# Reading a nanobody interface with an ABM domain protein

The target is an ABM domain-containing protein from Gammaproteobacteria: MYGFILHAHTRPERAEAFEQLFRAYVEPSRAEPGCVQYHMLRDAADPSQFIFFEVWASREAFAEHTALPHMRAFSERRMDYLQRDFEIREIEMLSA

The starting binder is a nanobody: DVQLVESGGGLVQPGGSLRLSCAASESSFRFHAMAWYRQGPGEQRELVAVITPKGRTDYADSVKGRFTISRDNAKNMVYLLMSNLRPEDTAVYYCNRDAYGPWGQGTQVTVSS

The predicted pose of the binder on its target:
Amino acid sequence: MYGFILHAHTRPERAEAFEQLFRAYVEPSRAEPGCVQYHMLRDAADPSQFIFFEVWASREAFAEHTALPHMRAFSERRMDYLQRDFEIREIEMLSA
Amino acid sequence: DVQLVESGGGLVQPGGSLRLSCAASESSFRFHAMAWYRQGPGEQRELVAVITPKGRTDYADSVKGRFTISRDNAKNMVYLLMSNLRPEDTAVYYCNRDAYGPWGQGTQVTVSS
């Protein structure tokens, strides 16, 4: 298992575009063979702050996810959406 | 903390070759997808090449047949061999881990006569 919490600090003027883009990725990501959990969240008070809770069967499963064409395309332009780069904290699942 | 250090850039004439290197500081390197991106003057950063943990590769159309990405998991290294360089390949080249991992400072490649 490889799990993490990712914080996306979007530019306020790009927050809606970021949300629309990543909402479209949720179901395809969940359908990937190695995806165990995939949840897109937004801070309840600040609509520009997003959180992703992801669990993958392995680091290799996550590597295959990041190599997909749409993930590579997003990485090319991610700073157009973000005030600062993603903040990622690896986590351990203590419950189901 | 993972650190990525790009090197091997320089000034080269059209038609020349360079090999870029990216050193990773993390022992789990073999489990990550690695990629080279580039950003030309006034341009958006664009993907150049990607290599998966098992060695599957993919390339931007603009570099297919000229560039080769490779990795050495024992040394925690990824490479970009660039051949038949053109002026439009002039850019800062960045190594990247797993698409949204950290960026290094990059290495400048300048192709001019």

The site is largely a helical stretch of the target, from Arg59 to Met79, with strand and loop residues such as Phe4, Leu6, Asp85, Phe86 and Ile88 alongside. The binder meets it with its three loops, CDR1, CDR2 and CDR3, and part of its framework. Numbering is sequential along each chain and follows no antibody scheme.

All structures and binding outcomes here come from computation, and none is measured. Each round mutates the current lead, the best binder so far.

## From CDR2 to CDR3

Problem: Binder Asp58 forms a salt bridge with target Arg72. What comes of changing aspartate 58 to glutamate, the same charge on a longer arm?

Solution: Predicted binding is about the same, and the mutation is not kept. The variant's pose is uncertain, so we cannot say whether the bridge survives.

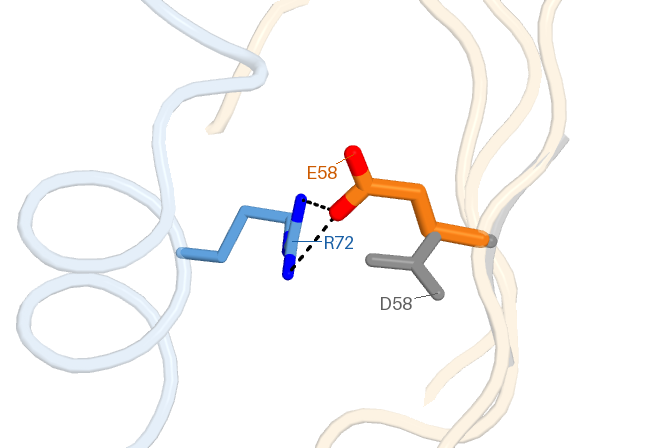
Aspartate 58 to glutamate near target Arg72, with the old side chain gray, the new one orange and the target blue. In every panel, a dashed line is a polar contact in that particular model; the text goes by what most predictions agree on, which may be fewer bonds.

Problem: Binder Asn96 only grazes target Ser75 and Arg78. What if we change asparagine 96 to aspartate?

Solution: Predicted binding is stronger, and this becomes the current lead. Asp96 forms a salt bridge with target Arg78. Binder Pro102 and Trp103 gain contact with target Asp85, and Trp103 with target Met79, although binder Ala99 and Gly101 each lose a contact. Adding a complementary charge without adding bulk probably helps seat the loop.

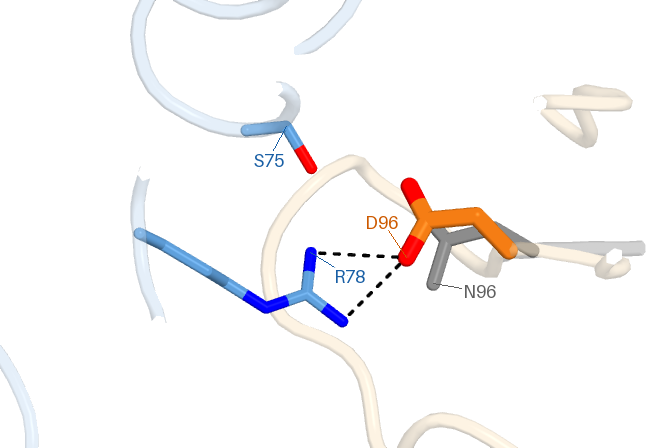
Asparagine 96 to aspartate, with target Ser75 and Arg78.

Problem: Binder Asp98 rests against target Phe62 and Thr66 and hydrogen-bonds to the latter. How does aspartate 98 to phenylalanine fare?

Solution: Predicted affinity is far lower, and no reliable pose emerges. The ring cannot make that hydrogen bond and may be too large for the space.

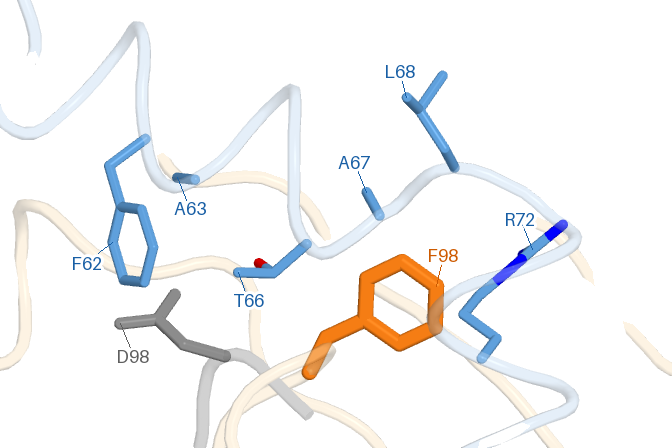
Aspartate 98 to phenylalanine, laid onto the earlier pose near target Phe62, Thr66 and Arg72.

## The helical face and its edges

Problem: Binder Pro53 touches target Ala63. What follows from changing proline 53 to methionine?

Solution: The modelled interface deteriorates sharply. Met53 meets target Glu60 instead, while binder Phe31 loses its contact with that glutamate. Proline's compact, rigid ring may hold CDR2 in a shape that a flexible chain cannot.

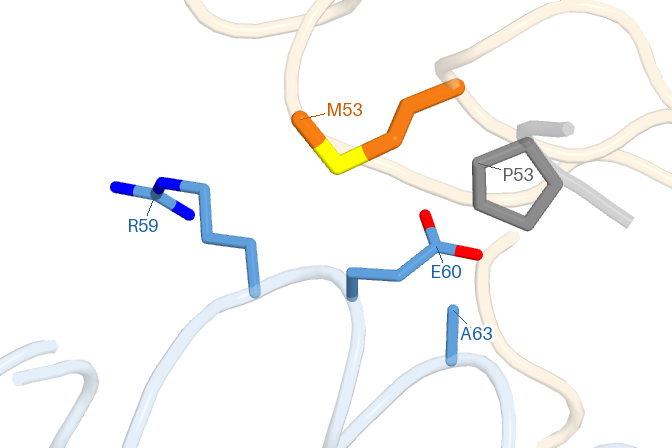
Proline 53 to methionine, with target Arg59, Glu60 and Ala63.

Problem: Binder Phe31 lies against target Arg59 and Glu60. Does the hydroxyl added by changing phenylalanine 31 to tyrosine matter?

Solution: The mutation is predicted to be harmless, but is not carried forward. Tyrosine touches the same pair, suggesting that the shared ring does the work.

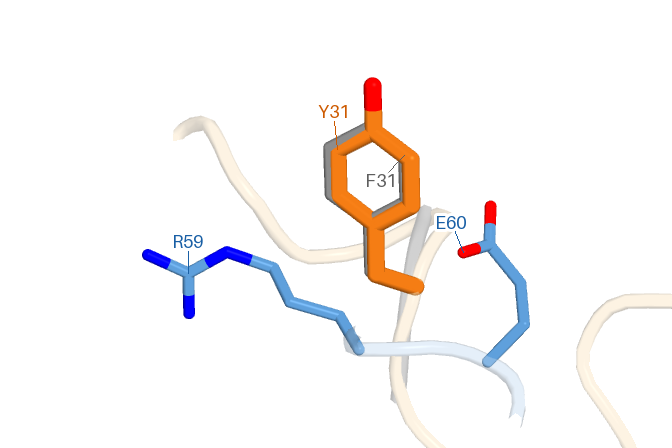
Phenylalanine 31 to tyrosine, beside target Arg59 and Glu60.

Problem: Binder Ala99 makes a backbone hydrogen bond to target Arg78. What do you expect from alanine 99 to glutamine?

Solution: Predicted binding is weaker. Glutamine keeps that bond, adds one to the backbone of target Thr66 and touches target Ser75. However, binder Tyr37 loses its bond to the backbone of target Arg72, and binder Pro102 leaves target Asp85. Fitting the longer chain seems to displace other parts of the binder.

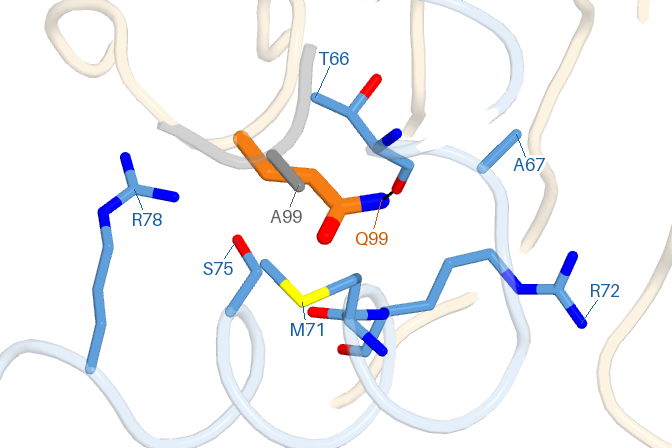
Alanine 99 to glutamine, among target Thr66, Ser75 and Arg78.

Problem: Binder Ser28 scarcely reaches target Arg59, while binder Asp96 pairs with target Arg78. What happens when we combine serine 28 to threonine with aspartate 96 to asparagine?

Solution: The pair is predicted to be harmful. Thr28 settles against target Arg59, but the salt bridge goes, along with the contacts to target Met79 and Asp85. Position 96 is the likelier cause, since this reverses the second round.

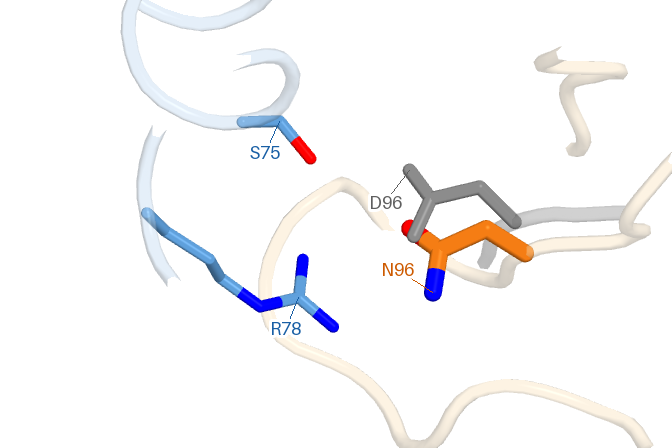
Aspartate 96 to asparagine, with target Ser75 and Arg78.

Problem: Binder Ala33 faces target Ala63. How does the interface respond to alanine 33 to leucine?

Solution: Predicted affinity is lower. Leucine also reaches target Ala67, and binder His32 gains contacts, but binder Asp98 loses its packing against target Thr66, and binder Tyr37 and Pro102 lose contacts too. The extra bulk may tilt the nanobody.

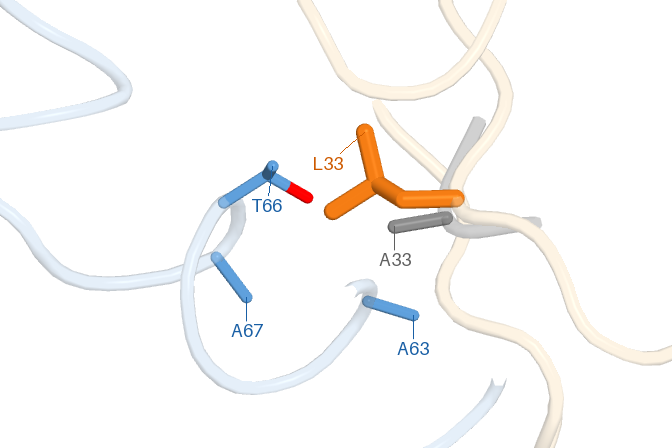
Alanine 33 to leucine, facing target Ala63, Thr66 and Ala67.

Problem: Binder Arg56 makes a salt bridge with target Glu64. Where does arginine 56 to serine leave us?

Solution: Predicted binding hardly changes, and the current lead stays. Serine has no lasting contact with the target, so the bridge appears dispensable, perhaps because water satisfies both charges nearly as well.

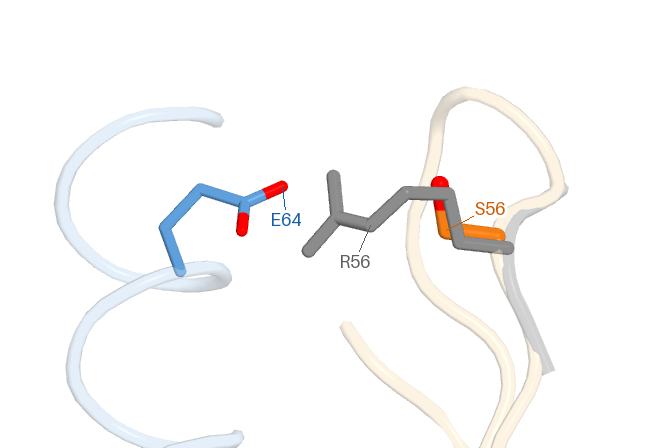
Arginine 56 to serine, near target Glu64.

## CDR3 and neighbouring CDR1

Problem: Return to binder Asp98, against target Phe62 and hydrogen-bonded to target Thr66. What does aspartate 98 to glutamate do?

Solution: Predicted binding is much weaker, with no dependable pose. Glutamate keeps the charge yet suffers as phenylalanine does, which suggests that this position needs a short side chain.

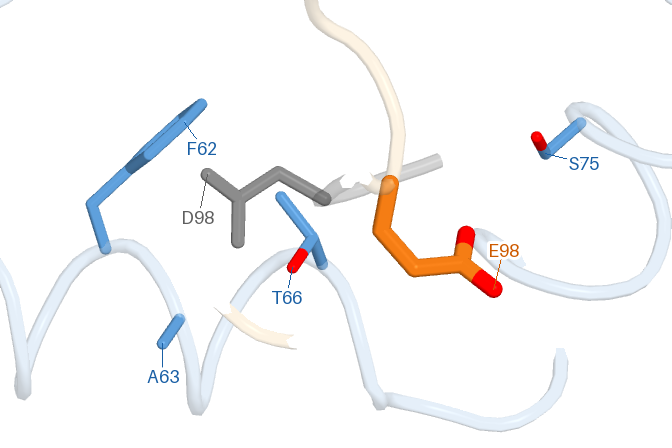
Aspartate 98 to glutamate, with target Phe62, Ala63, Thr66 and Ser75.

Problem: Binder Ala99 has its backbone bond to the positively charged target Arg78. What about alanine 99 to aspartate?

Solution: This is predicted to be very harmful, and the binder cannot be placed with confidence. Taken with glutamine, it suggests limited room, and burying a charge may add to the cost.

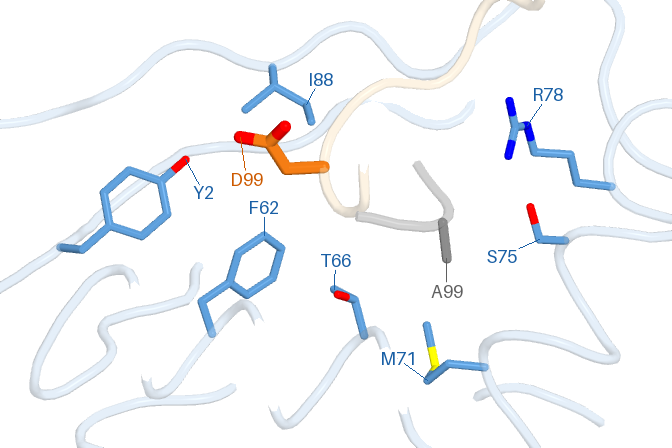
Alanine 99 to aspartate, laid onto the earlier pose near target Phe62, Met71, Ser75 and Arg78.

Problem: Binder Ala33 still touches target Ala63. What is the effect of alanine 33 to proline?

Solution: Predicted affinity is much lower. There is no trustworthy pose to explain why, but proline removes a backbone hydrogen-bond donor and may distort the end of CDR1.

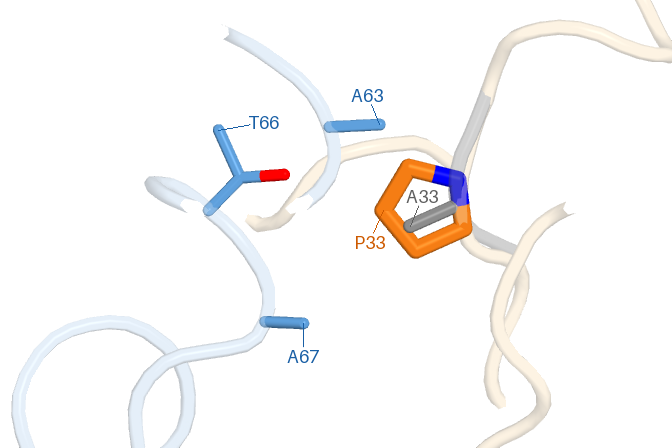
Alanine 33 to proline, near target Ala63, Thr66 and Ala67.

Problem: Binder Asp96 pairs with target Arg78. How does a hydrophobic replacement, aspartate 96 to valine, compare?

Solution: The modelled interface deteriorates. Valine finds no steady partner, and binder Pro102 and Trp103 lose the same contacts as with asparagine. Both neutral residues point to the negative charge as what matters here.

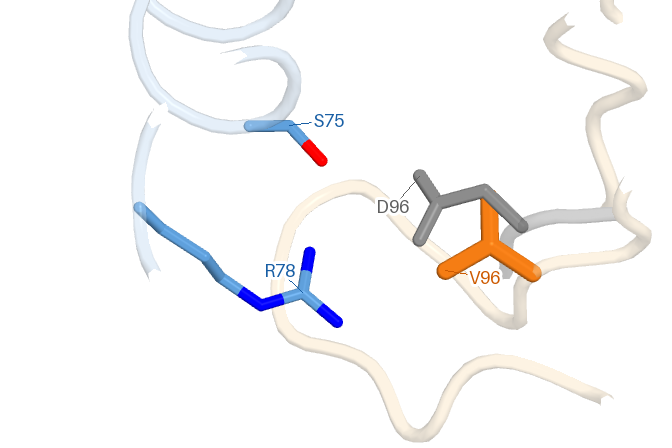
Aspartate 96 to valine, with target Ser75 and Arg78.

## CDR1 and CDR2 along the helices

Problem: Binder Val50 leans on target Arg72. What happens with valine 50 to leucine, one carbon larger?

Solution: The modelled interface improves, and Leu50 joins Asp96 in the current lead. Leucine touches target Ala67 as well as Arg72, plausibly filling spare room. Elsewhere, binder Gly101 regains its backbone bond to target Arg78, while binder Leu47 loses its packing against target Glu76.

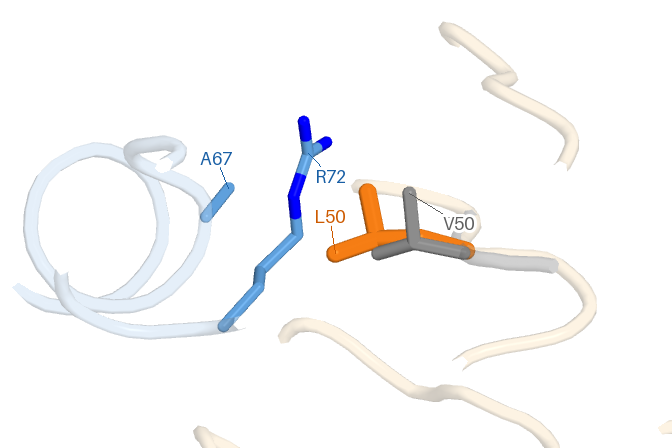
Valine 50 to leucine, with target Ala67 and Arg72.

Problem: Binder Phe31 covers target Arg59 and Glu60, and binder Ala33 meets target Ala63. What results from phenylalanine 31 to leucine together with alanine 33 to proline?

Solution: Predicted binding is far weaker, and the pose is unresolved. The proline alone is very damaging in its earlier round and could account for this, so Leu31 cannot be judged.

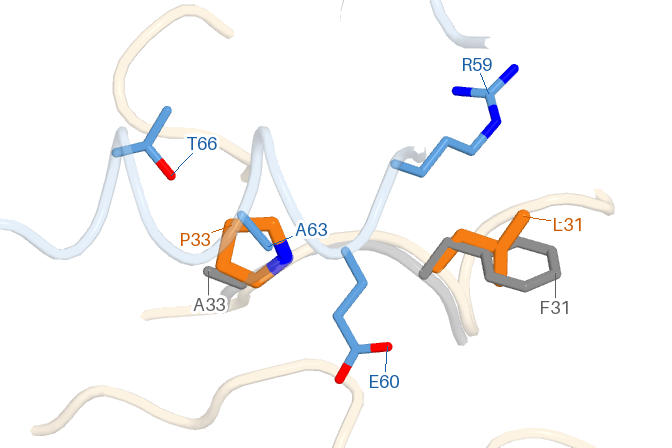
Phenylalanine 31 to leucine and alanine 33 to proline, with target Arg59, Glu60, Ala63 and Thr66.

Problem: Binder Ser28 just brushes target Arg59, as binder Thr52 does target Glu64 and Ala67. What do you expect from serine 28 to threonine with threonine 52 to valine?

Solution: Predicted affinity is higher, and both mutations enter the current lead. Thr28 rests against target Arg59, while Val52 remains at the margin of contact. Target Arg72 switches its salt bridge from binder Asp58 to Asp96, and binder Ala99 gains contacts with target Arg72 and Ser75. A small reseating may be responsible, but neither mutation can be credited alone.

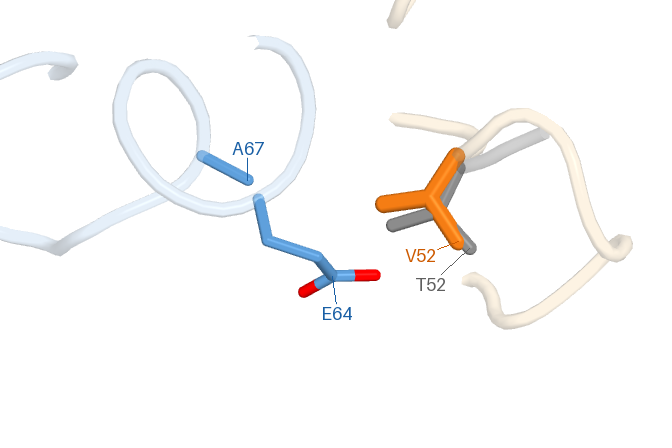
Threonine 52 to valine, near target Glu64 and Ala67.

## The hydrophobic patch and the adjoining loop

Problem: Binder Thr57 has no steady target partner, whereas binder Tyr100 nestles among target Phe4, Leu6, Phe62, Met71, Phe86 and Ile88. How do threonine 57 to isoleucine and tyrosine 100 to isoleucine fare together?

Solution: The pair is predicted to be harmless, and the current lead stands. Ile57 makes no lasting contact, and Ile100 loses target Phe4 and Met71 but keeps the rest. A smaller hydrophobic residue may suffice, though compensation by Ile57 cannot be excluded.

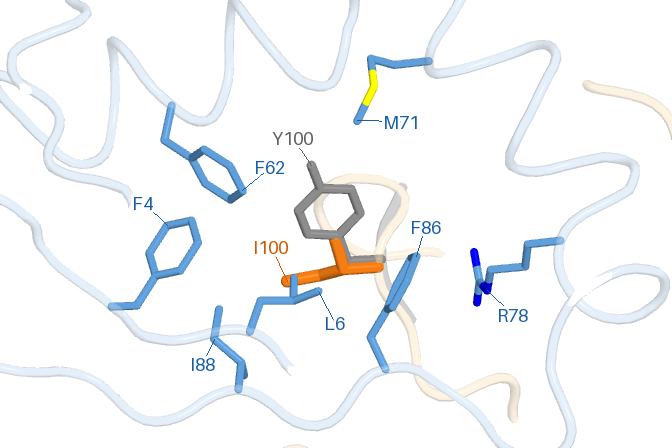
Tyrosine 100 to isoleucine, among target Phe4, Leu6, Phe62, Met71, Phe86 and Ile88.

Problem: Binder Pro102 sits against target Asp85. What comes of proline 102 to isoleucine?

Solution: The modelled interface deteriorates greatly. Isoleucine adds contacts with target Met79 and Arg84 and a backbone bond to target Asp85. Yet binder Asp96 loses its bridge to target Arg72, and binder Ala99 loses target Arg72 and Ser75. Some of those losses are tolerated in the previous round, so contacts explain little; proline may matter chiefly by stiffening CDR3.

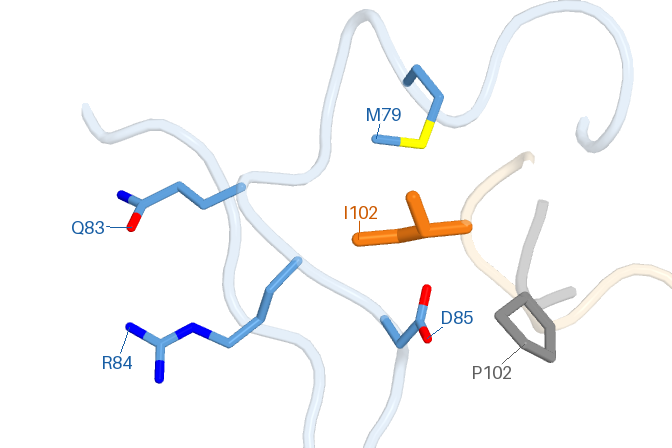
Proline 102 to isoleucine, with the old binder laid onto the new pose near target Met79, Arg84 and Asp85.

## The whole interface

The best design overall is: DVQLVESGGGLVQPGGSLRLSCAASESTFRFHAMAWYRQGPGEQRELVALIVPKGRTDYADSVKGRFTISRDNAKNMVYLLMSNLRPEDTAVYYCDRDAYGPWGQGTQVTVSS

It carries serine 28 to threonine, valine 50 to leucine, threonine 52 to valine and asparagine 96 to aspartate. Its predicted binding is far stronger than the starting nanobody's, and its interface is modelled with confidence.

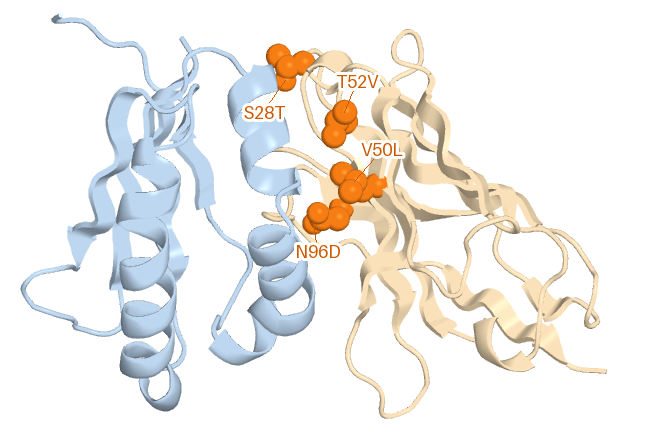
The final complex, with the target pale blue, the binder pale orange and the side chains that differ from the start as orange spheres.

What does this target want from a binder? The predictions favor a CDR3 with a negative charge at 96 facing target Arg78 and Arg72, a short aspartate at 98 and a small alanine at 99. A hydrophobic side chain at 100 covers the patch around target Phe62 and Phe86, while binder Pro102 and Trp103 meet target Asp85.

Along the helices, they favor alanine at binder position 33, leucine at 50, proline at 53, and Thr28 with Val52 as a pair. Either phenylalanine or tyrosine serves at 31, and the salt bridge from 56 looks optional.

They disfavor neutralizing binder position 96, enlarging 33, 98 or 99, putting proline at 33, and replacing the prolines at 53 and 102 with larger hydrophobic residues. On this surface, a side chain can gain contacts of its own and still lower the predicted affinity of the whole binder.